Client: The target is a DUF4325 domain-containing protein from Flavobacteriaceae: MEKILNIDLTPYRGINSTSLTGRPQGKDVRQELKLDTKEESHDKILVHIPLGTTSFNPSFFLGLFYNSIKKLGSIEKFEEKFIFVFNKNESEILKEIISDNIDEALTYAKNSLRDSKKGFGF

The starting binder is a 68-residue minibinder: QKKLTKEEKREEIIQVILRALEEFQKAEEEEAEAAFDEDDDDDEEARERRRENREAIQFLERKLARLQ

Backbone model:
Amino acid sequence: MEKILNIDLTPYRGINSTSLTGRPQGKDVRQELKLDTKEESHDKILVHIPLGTTSFNPSFFLGLFYNSIKKLGSIEKFEEKFIFVFNKNESEILKEIISDNIDEALTYAKNSLRDSKKGFGF
Amino acid sequence: QKKLTKEEKREEIIQVILRALEEFQKAEEEEAEAAFDEDDDDDEEARERRRENREAIQFLERKLARLQ
Repeated sequence: MEKILNIDLTPYRGINSTSLTGRPQGKDVRQELKLDTKEESHDKILVHIPLGTTSFNPSFFLGLFYNSIKKLGSIEKFEEKFIFVFNKNESEILKEIISDNIDEALTYAKNSLRDSKKGFGF
Repeated sequence: QKKLTKEEKREEIIQVILRALEEFQKAEEEEAEAAFDEDDDDDEEARERRRENREAIQFLERKLARLQ
């Protein structure tokens, strides 16, 4: 039976903010979710984007997910396991903005994986 | 419901980015006004918060520039 972990990012968006930002904040979320261990015991991770999110900053994304990407070895394997899910009521404009933000973060991660053979990392 | 033209969609995206950018710019102004905090335990957190806020501003400004 496929094991699915559902992650709701709503508690981690600032109370008066529409954005997910900050590398330390992303790292804190990773620890609070115990994602280092839980991702290894689940086949899929569904990441629910809070309704009305206007920015998913790459620093926050990498703080939360870079270690997952590094463990899996490629952004392609990460995308197979981590599925980003929008609220059914979310606007197409915000979906496009956030999807672009995620793609940019993944590009940074891909570049960092290439450079980690040379001692660079996040 | 009418489908947005390419130009109308681009303008909506620009407006969303501008609103998000204003949130971070307002936070930066508020932090500058509170600059007289003398608690040494808060200095590193304040510097980190300012760095993260500035990175968010730079990210959004780059996105905006590509749309304009």

Where do they meet?

Consultant: The binder's first helix lies against target I93, L94, E96 and I97, and loop residues T18, S19, T21 and T54. Its second runs from target G22 and P24, past P58 and S59, to D100, N101, E104 and Y108. All structures and binding outcomes here are computational estimates, not measurements.

Client: Binder F59, in the second helix, packs against target P58, N101 and E104. How does F59L affect the thermodynamic favourability of binding?

Consultant: It is predicted to fall sharply, with no reliable bound structure. Leucine probably cannot fill the space the aromatic ring covers. The starting design remains the parent sequence.

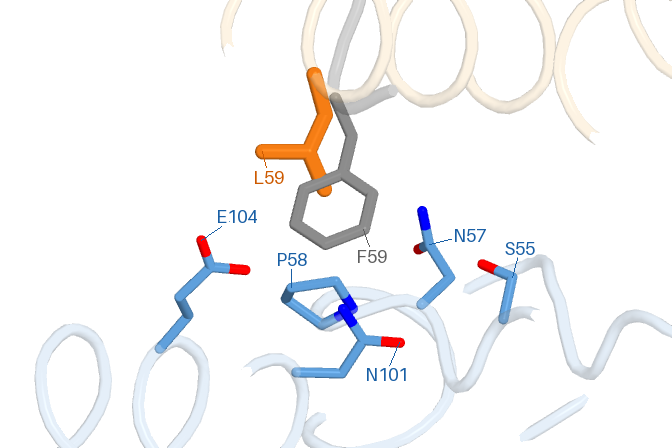
F59L near target P58, N101 and E104, with the old side chain gray, the new one orange and target residues blue. Only one of the repeated predictions is pictured each time, with dashes for its possible hydrogen bonds; the text follows the consensus of the predictions, so the two can differ.

Client: Nearby, binder A56 only grazes target T21 and N57. Would you expect A56L to loosen the hold?

Consultant: Yes, greatly, and the model finds no convincing placement. The gap seems too narrow for leucine.

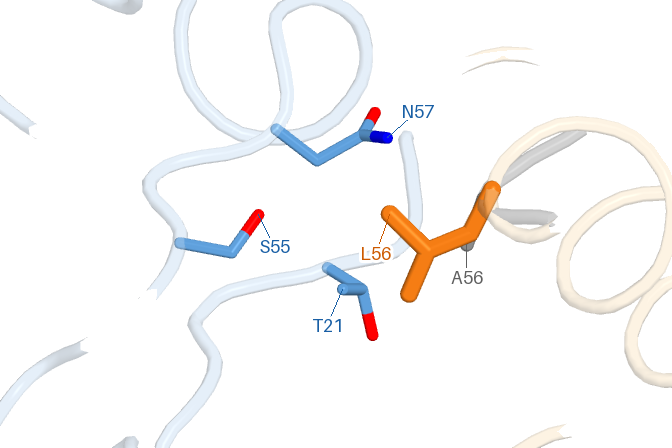
A56L laid onto the parent's pose, near target T21, S55 and N57.

Client: Binder E48, earlier in that helix, rests on target P24. Is binding lost with E48R?

Consultant: Yes, predicted binding declines. Arginine makes no lasting contact, though binder E23 gains packing on target T18. Losing the proline contact may be the cost, or placing positive charge near target R23.

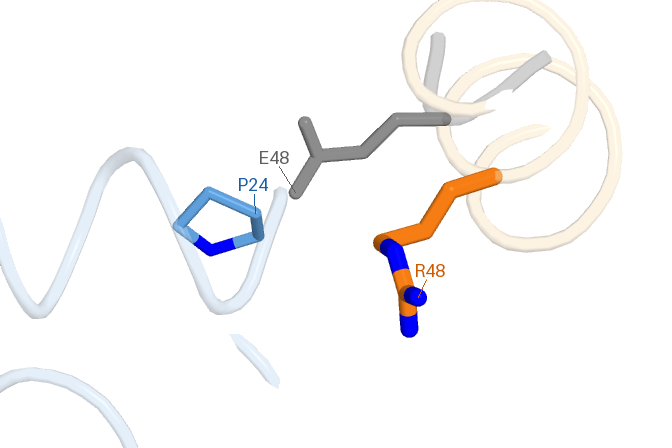
E48R beside target P24.

Client: In the first helix, binder V16 packs against target T54, L94 and I97. Does V16I impair binding?

Consultant: No, predicted binding is left intact. Isoleucine keeps those contacts and also reaches target I93, without clear benefit, so valine stays.

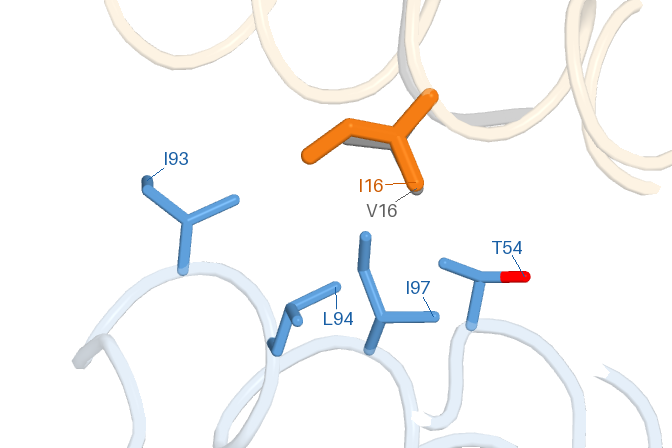
V16I among target T54, I93, L94 and I97.

Client: Binder Q58, in the second helix, has no stable target contact. How does Q58D affect favourability?

Consultant: It is essentially unaffected in the model. Aspartate also stays clear of the target, and is not kept.

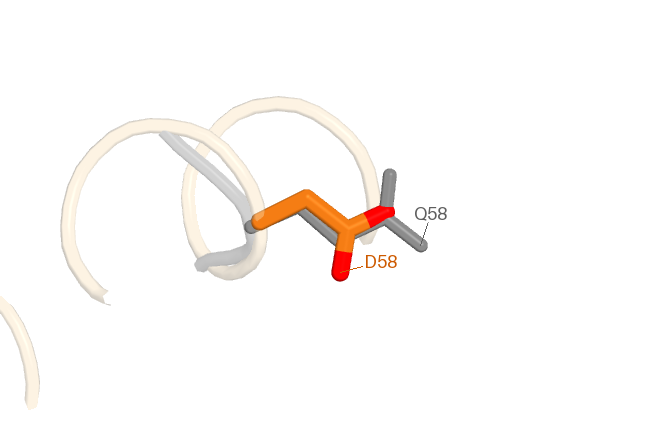
Q58D, with no target residue close enough to show.

Client: Take A20N, E55R, A56L and R62Q together. Binder A20 brushes target T54, and A56 target T21 and N57. Binder E55 hydrogen-bonds to target S59, while binder R62 forms a salt bridge with target E104 and a hydrogen bond with Y108. Would the hold loosen?

Consultant: Yes, the predicted hold is far weaker, with no dependable complex. A56L alone is already damaging, so this says little about the others.

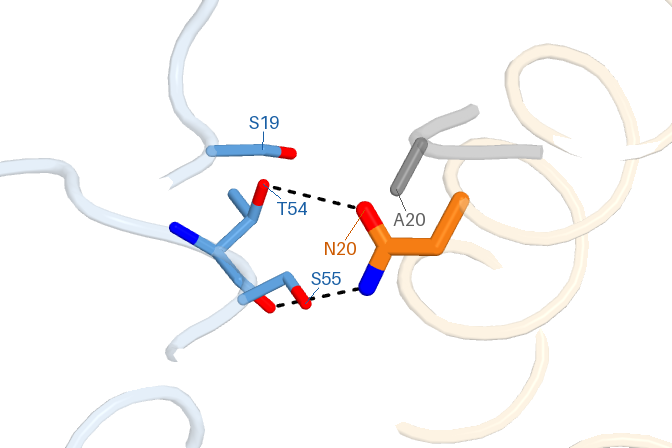
A20N near target S19, T54 and S55.

Client: Another variant revisits three of those positions with A20L, E55K and R62G, and adds E52I. Binder E52 packs on target G22 and P24 and hydrogen-bonds to the backbone of target R23. Is binding lost?

Consultant: Yes, predicted binding drops steeply, and no placement is trustworthy. Removing several polar contacts could explain it, as could glycine destabilizing the helix, but no substitution is isolated.

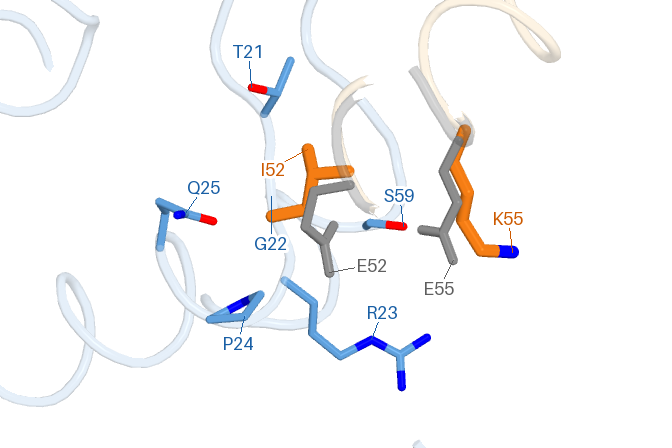
E52I and E55K laid onto the parent's pose, near target G22, R23, P24 and S59.

Client: Binder I13, in the first helix, packs against target I93, E96 and I97. Does I13K impair binding?

Consultant: No, it improves predicted binding. Lysine keeps that packing and adds a salt bridge to target E96, while binder L4 settles on target I93. Its hydrocarbon stem and charged tip probably suit a greasy patch with an acidic rim. This becomes the parent sequence.

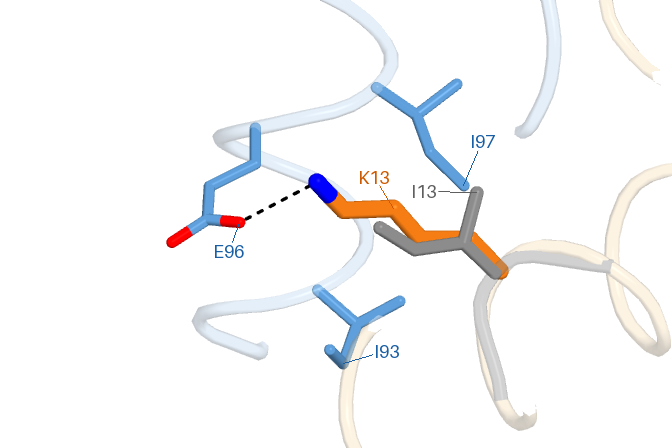
I13K beside target I93, E96 and I97.

Client: What about E48D, E52D, E55Q and R62A? The original residues engage target P24, the G22 to P24 stretch, S59, and E104 with Y108, respectively. How does favourability respond?

Consultant: The predicted drop is large. Binder D48 and A62 lose contact, D52 retains only target G22, and Q55 merely skims target N57 and S59. The second helix seems to lose its grip in several places at once.

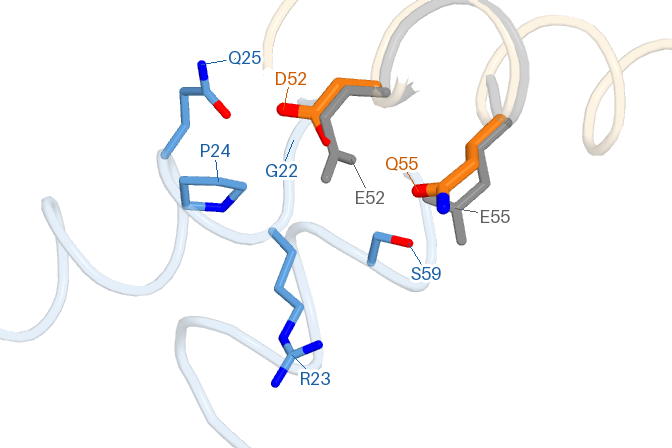
E52D and E55Q near target G22, R23, P24 and S59.

Client: With K13 in place, binder A56 still just grazes target T21 and N57. Would A56L loosen this parent's hold?

Consultant: Yes, substantially, by prediction. Leucine does pack against both, but binder E23 loses its hydrogen bonds to target T18, and binder E48 leaves target P24. The added bulk seems to pry neighbouring contacts apart.

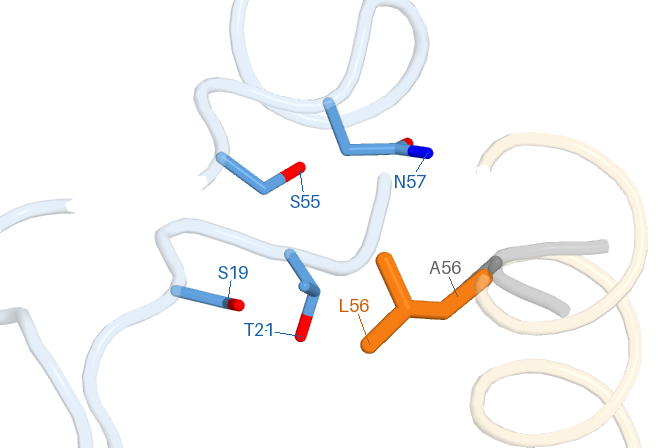
A56L near target S19, T21, S55 and N57.

Client: Binder E29, in the first helix, makes no regular target contact. Is binding lost with E29K?

Consultant: No, it's preserved in the model. Lysine makes none either, which probably explains why reversing the charge matters so little. The parent sequence stands.

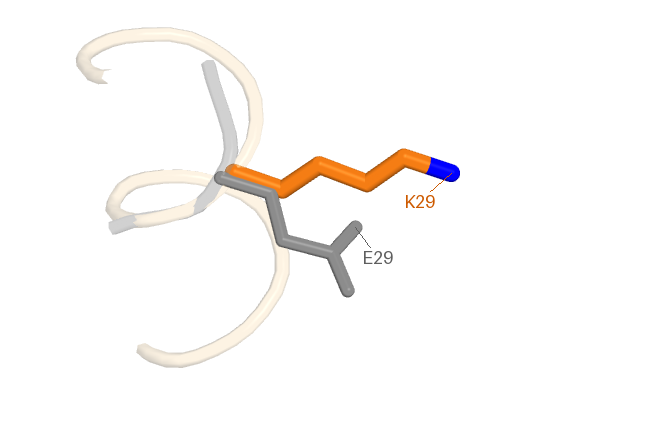
E29K, with no target residue near enough to draw.

Client: Binder E12, also in that helix, lies against target I93. Does E12Q impair binding?

Consultant: No, computed binding is about the same. Glutamine packs there too, suggesting the contact needs no charge. It is not carried forward.

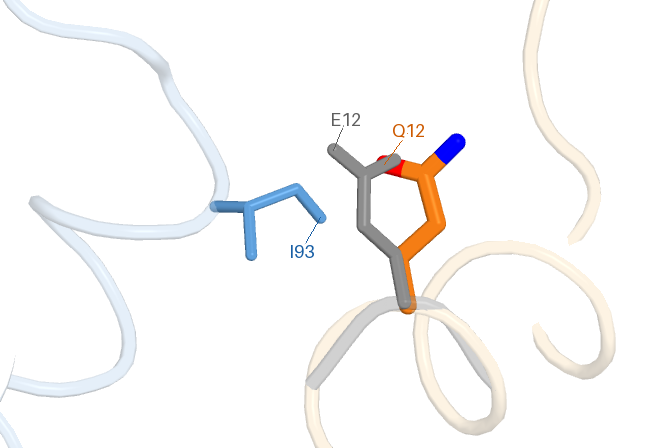
E12Q beside target I93.

Client: Now combine E12D, E52V, L60E and R62N. Binder E12 touches target I93, E52 target G22 to P24, and R62 target E104 and Y108, while binder L60 brushes target S55. What happens to favourability?

Consultant: It goes down heavily in the prediction. Binder D12 keeps target I93, V52 packs on target T21 and G22, E60 hydrogen-bonds to target S55, and F59 gains target N57. But binder N62 loses contact, and binder K63 gives up its salt bridges to target D100 and E104. Those losses may outweigh the gains, though the blame cannot be divided.

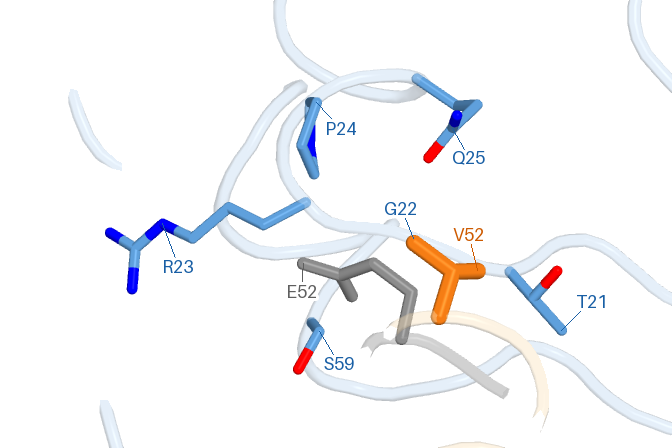
E52V near target T21, G22, R23 and P24.

Client: Consider K3P, E48Q, E52S and E55D. Binder K3 sits in a loop without steady contact, and the glutamates meet target P24, G22 to P24, and S59, respectively. Would you expect a looser hold?

Consultant: No, the predicted hold tightens. Binder Q48 keeps target P24, S52 hydrogen-bonds to target Q25, and D55 to both target N57 and S59. Binder P3 stays out of contact. Elsewhere, binder A56 packs on target T21 and binder E23 on target T18, while binder R62 loses its salt bridge. Shorter polar side chains may let the helix sit closer, but no single substitution can take credit. All four enter the parent sequence.

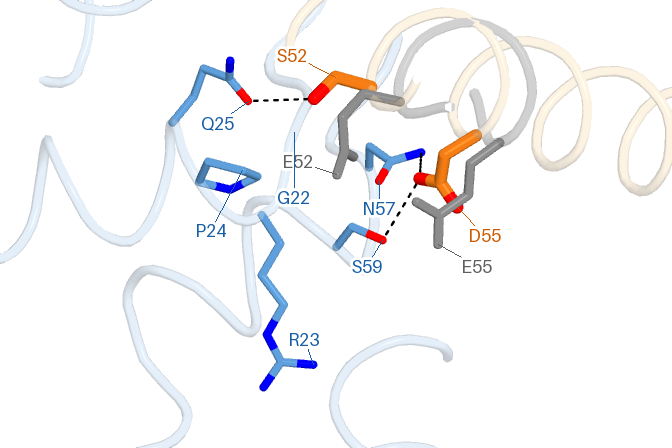
E52S and E55D near target P24, Q25, N57 and S59.

Client: Binder A56 now packs on target T21. Is binding lost with A56L here?

Consultant: Yes, predicted binding falls sharply, leaving no credible bound structure. Alanine apparently takes up the available room.

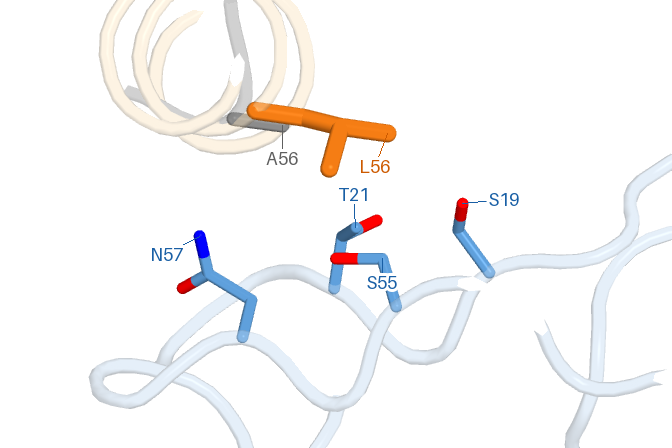
A56L laid onto the parent's pose, near target S19, T21, S55 and N57.

Client: Take K9H, K13N, V16L and S52T. Both binder lysines form salt bridges with target E96, with K9 also on target I93 and K13 on target I97. Binder V16 meets target T54, L94 and I97, and binder S52 bonds to target Q25. Is binding impaired?

Consultant: Yes, severely in the model, which cannot place the binder with confidence. Removing both lysines opposite target E96 is a plausible cause, though the other substitutions may contribute.

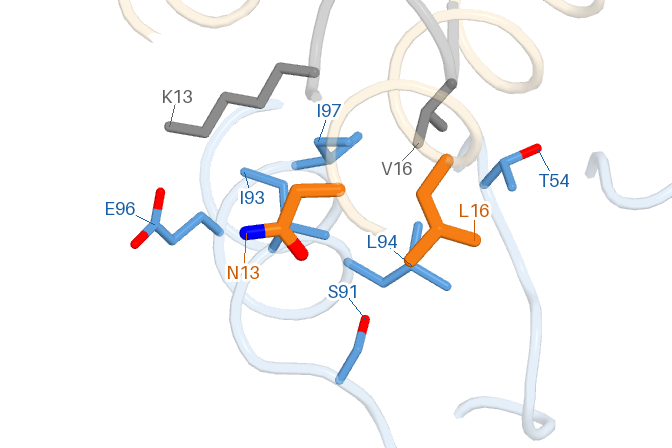
V16L and K13N near target T54, L94, E96 and I97.

Client: Binder R66, late in the second helix, has no persistent target contact. How does R66K affect favourability?

Consultant: It is predicted to stay about level. Lysine makes no steady contact either. Binder R62 regains its salt bridge to target E104, so that pairing seems to add little here. The parent sequence is unchanged.

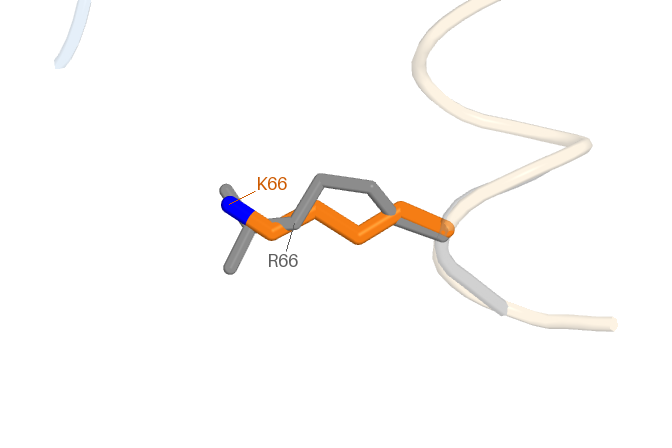
R66K, with no target residue within drawing range.

Client: Binder E23, in the first helix, packs on target T18 and hydrogen-bonds to its side chain and backbone. Would E23K loosen the hold?

Consultant: Yes, a large loss is predicted, with no reliable complex. Lysine cannot accept hydrogen bonds as a carboxylate does, which probably removes an anchor on this loop.

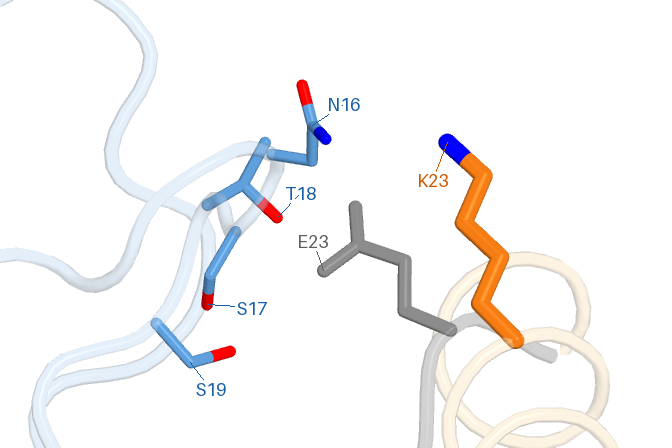
E23K laid onto the parent's pose, near target N16, S17, T18 and S19.

Client: Which design comes out best overall?

Consultant: The one carrying K3P, I13K, E48Q, E52S and E55D. Its interface is confidently modelled, and its predicted binding is far better than at the start: QKPLTKEEKREEKIQVILRALEEFQKAEEEEAEAAFDEDDDDDEEARQRRRSNRDAIQFLERKLARLQ

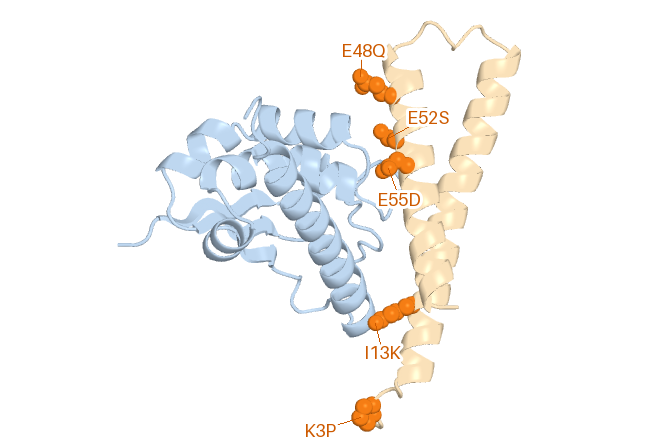
The final complex, with the target pale blue, the binder pale orange and side chains differing from the start as orange spheres.

Client: So what does this target want from a binder?

Consultant: The predictions favor aromatic F59 against target P58, N101 and E104, acidic E23 at target T18, and small A56 beside target T21. Binder position 16 suits valine or isoleucine on the hydrophobic patch, and position 13 a lysine reaching target E96. Binder Q48, S52 and D55 are favored as a set, meeting target P24, Q25, N57 and S59. Binder K9, F24 and K63 also contact the target, but are never varied alone.

On the binder, the predictions argue against leucine at 56 or 59, lysine at 23 and arginine at 48. Every variant replacing R62 fares badly, but always alongside other substitutions, so its own role is uncertain. Positions 29, 58 and 66 make no steady contact and tolerate the substitutions tried.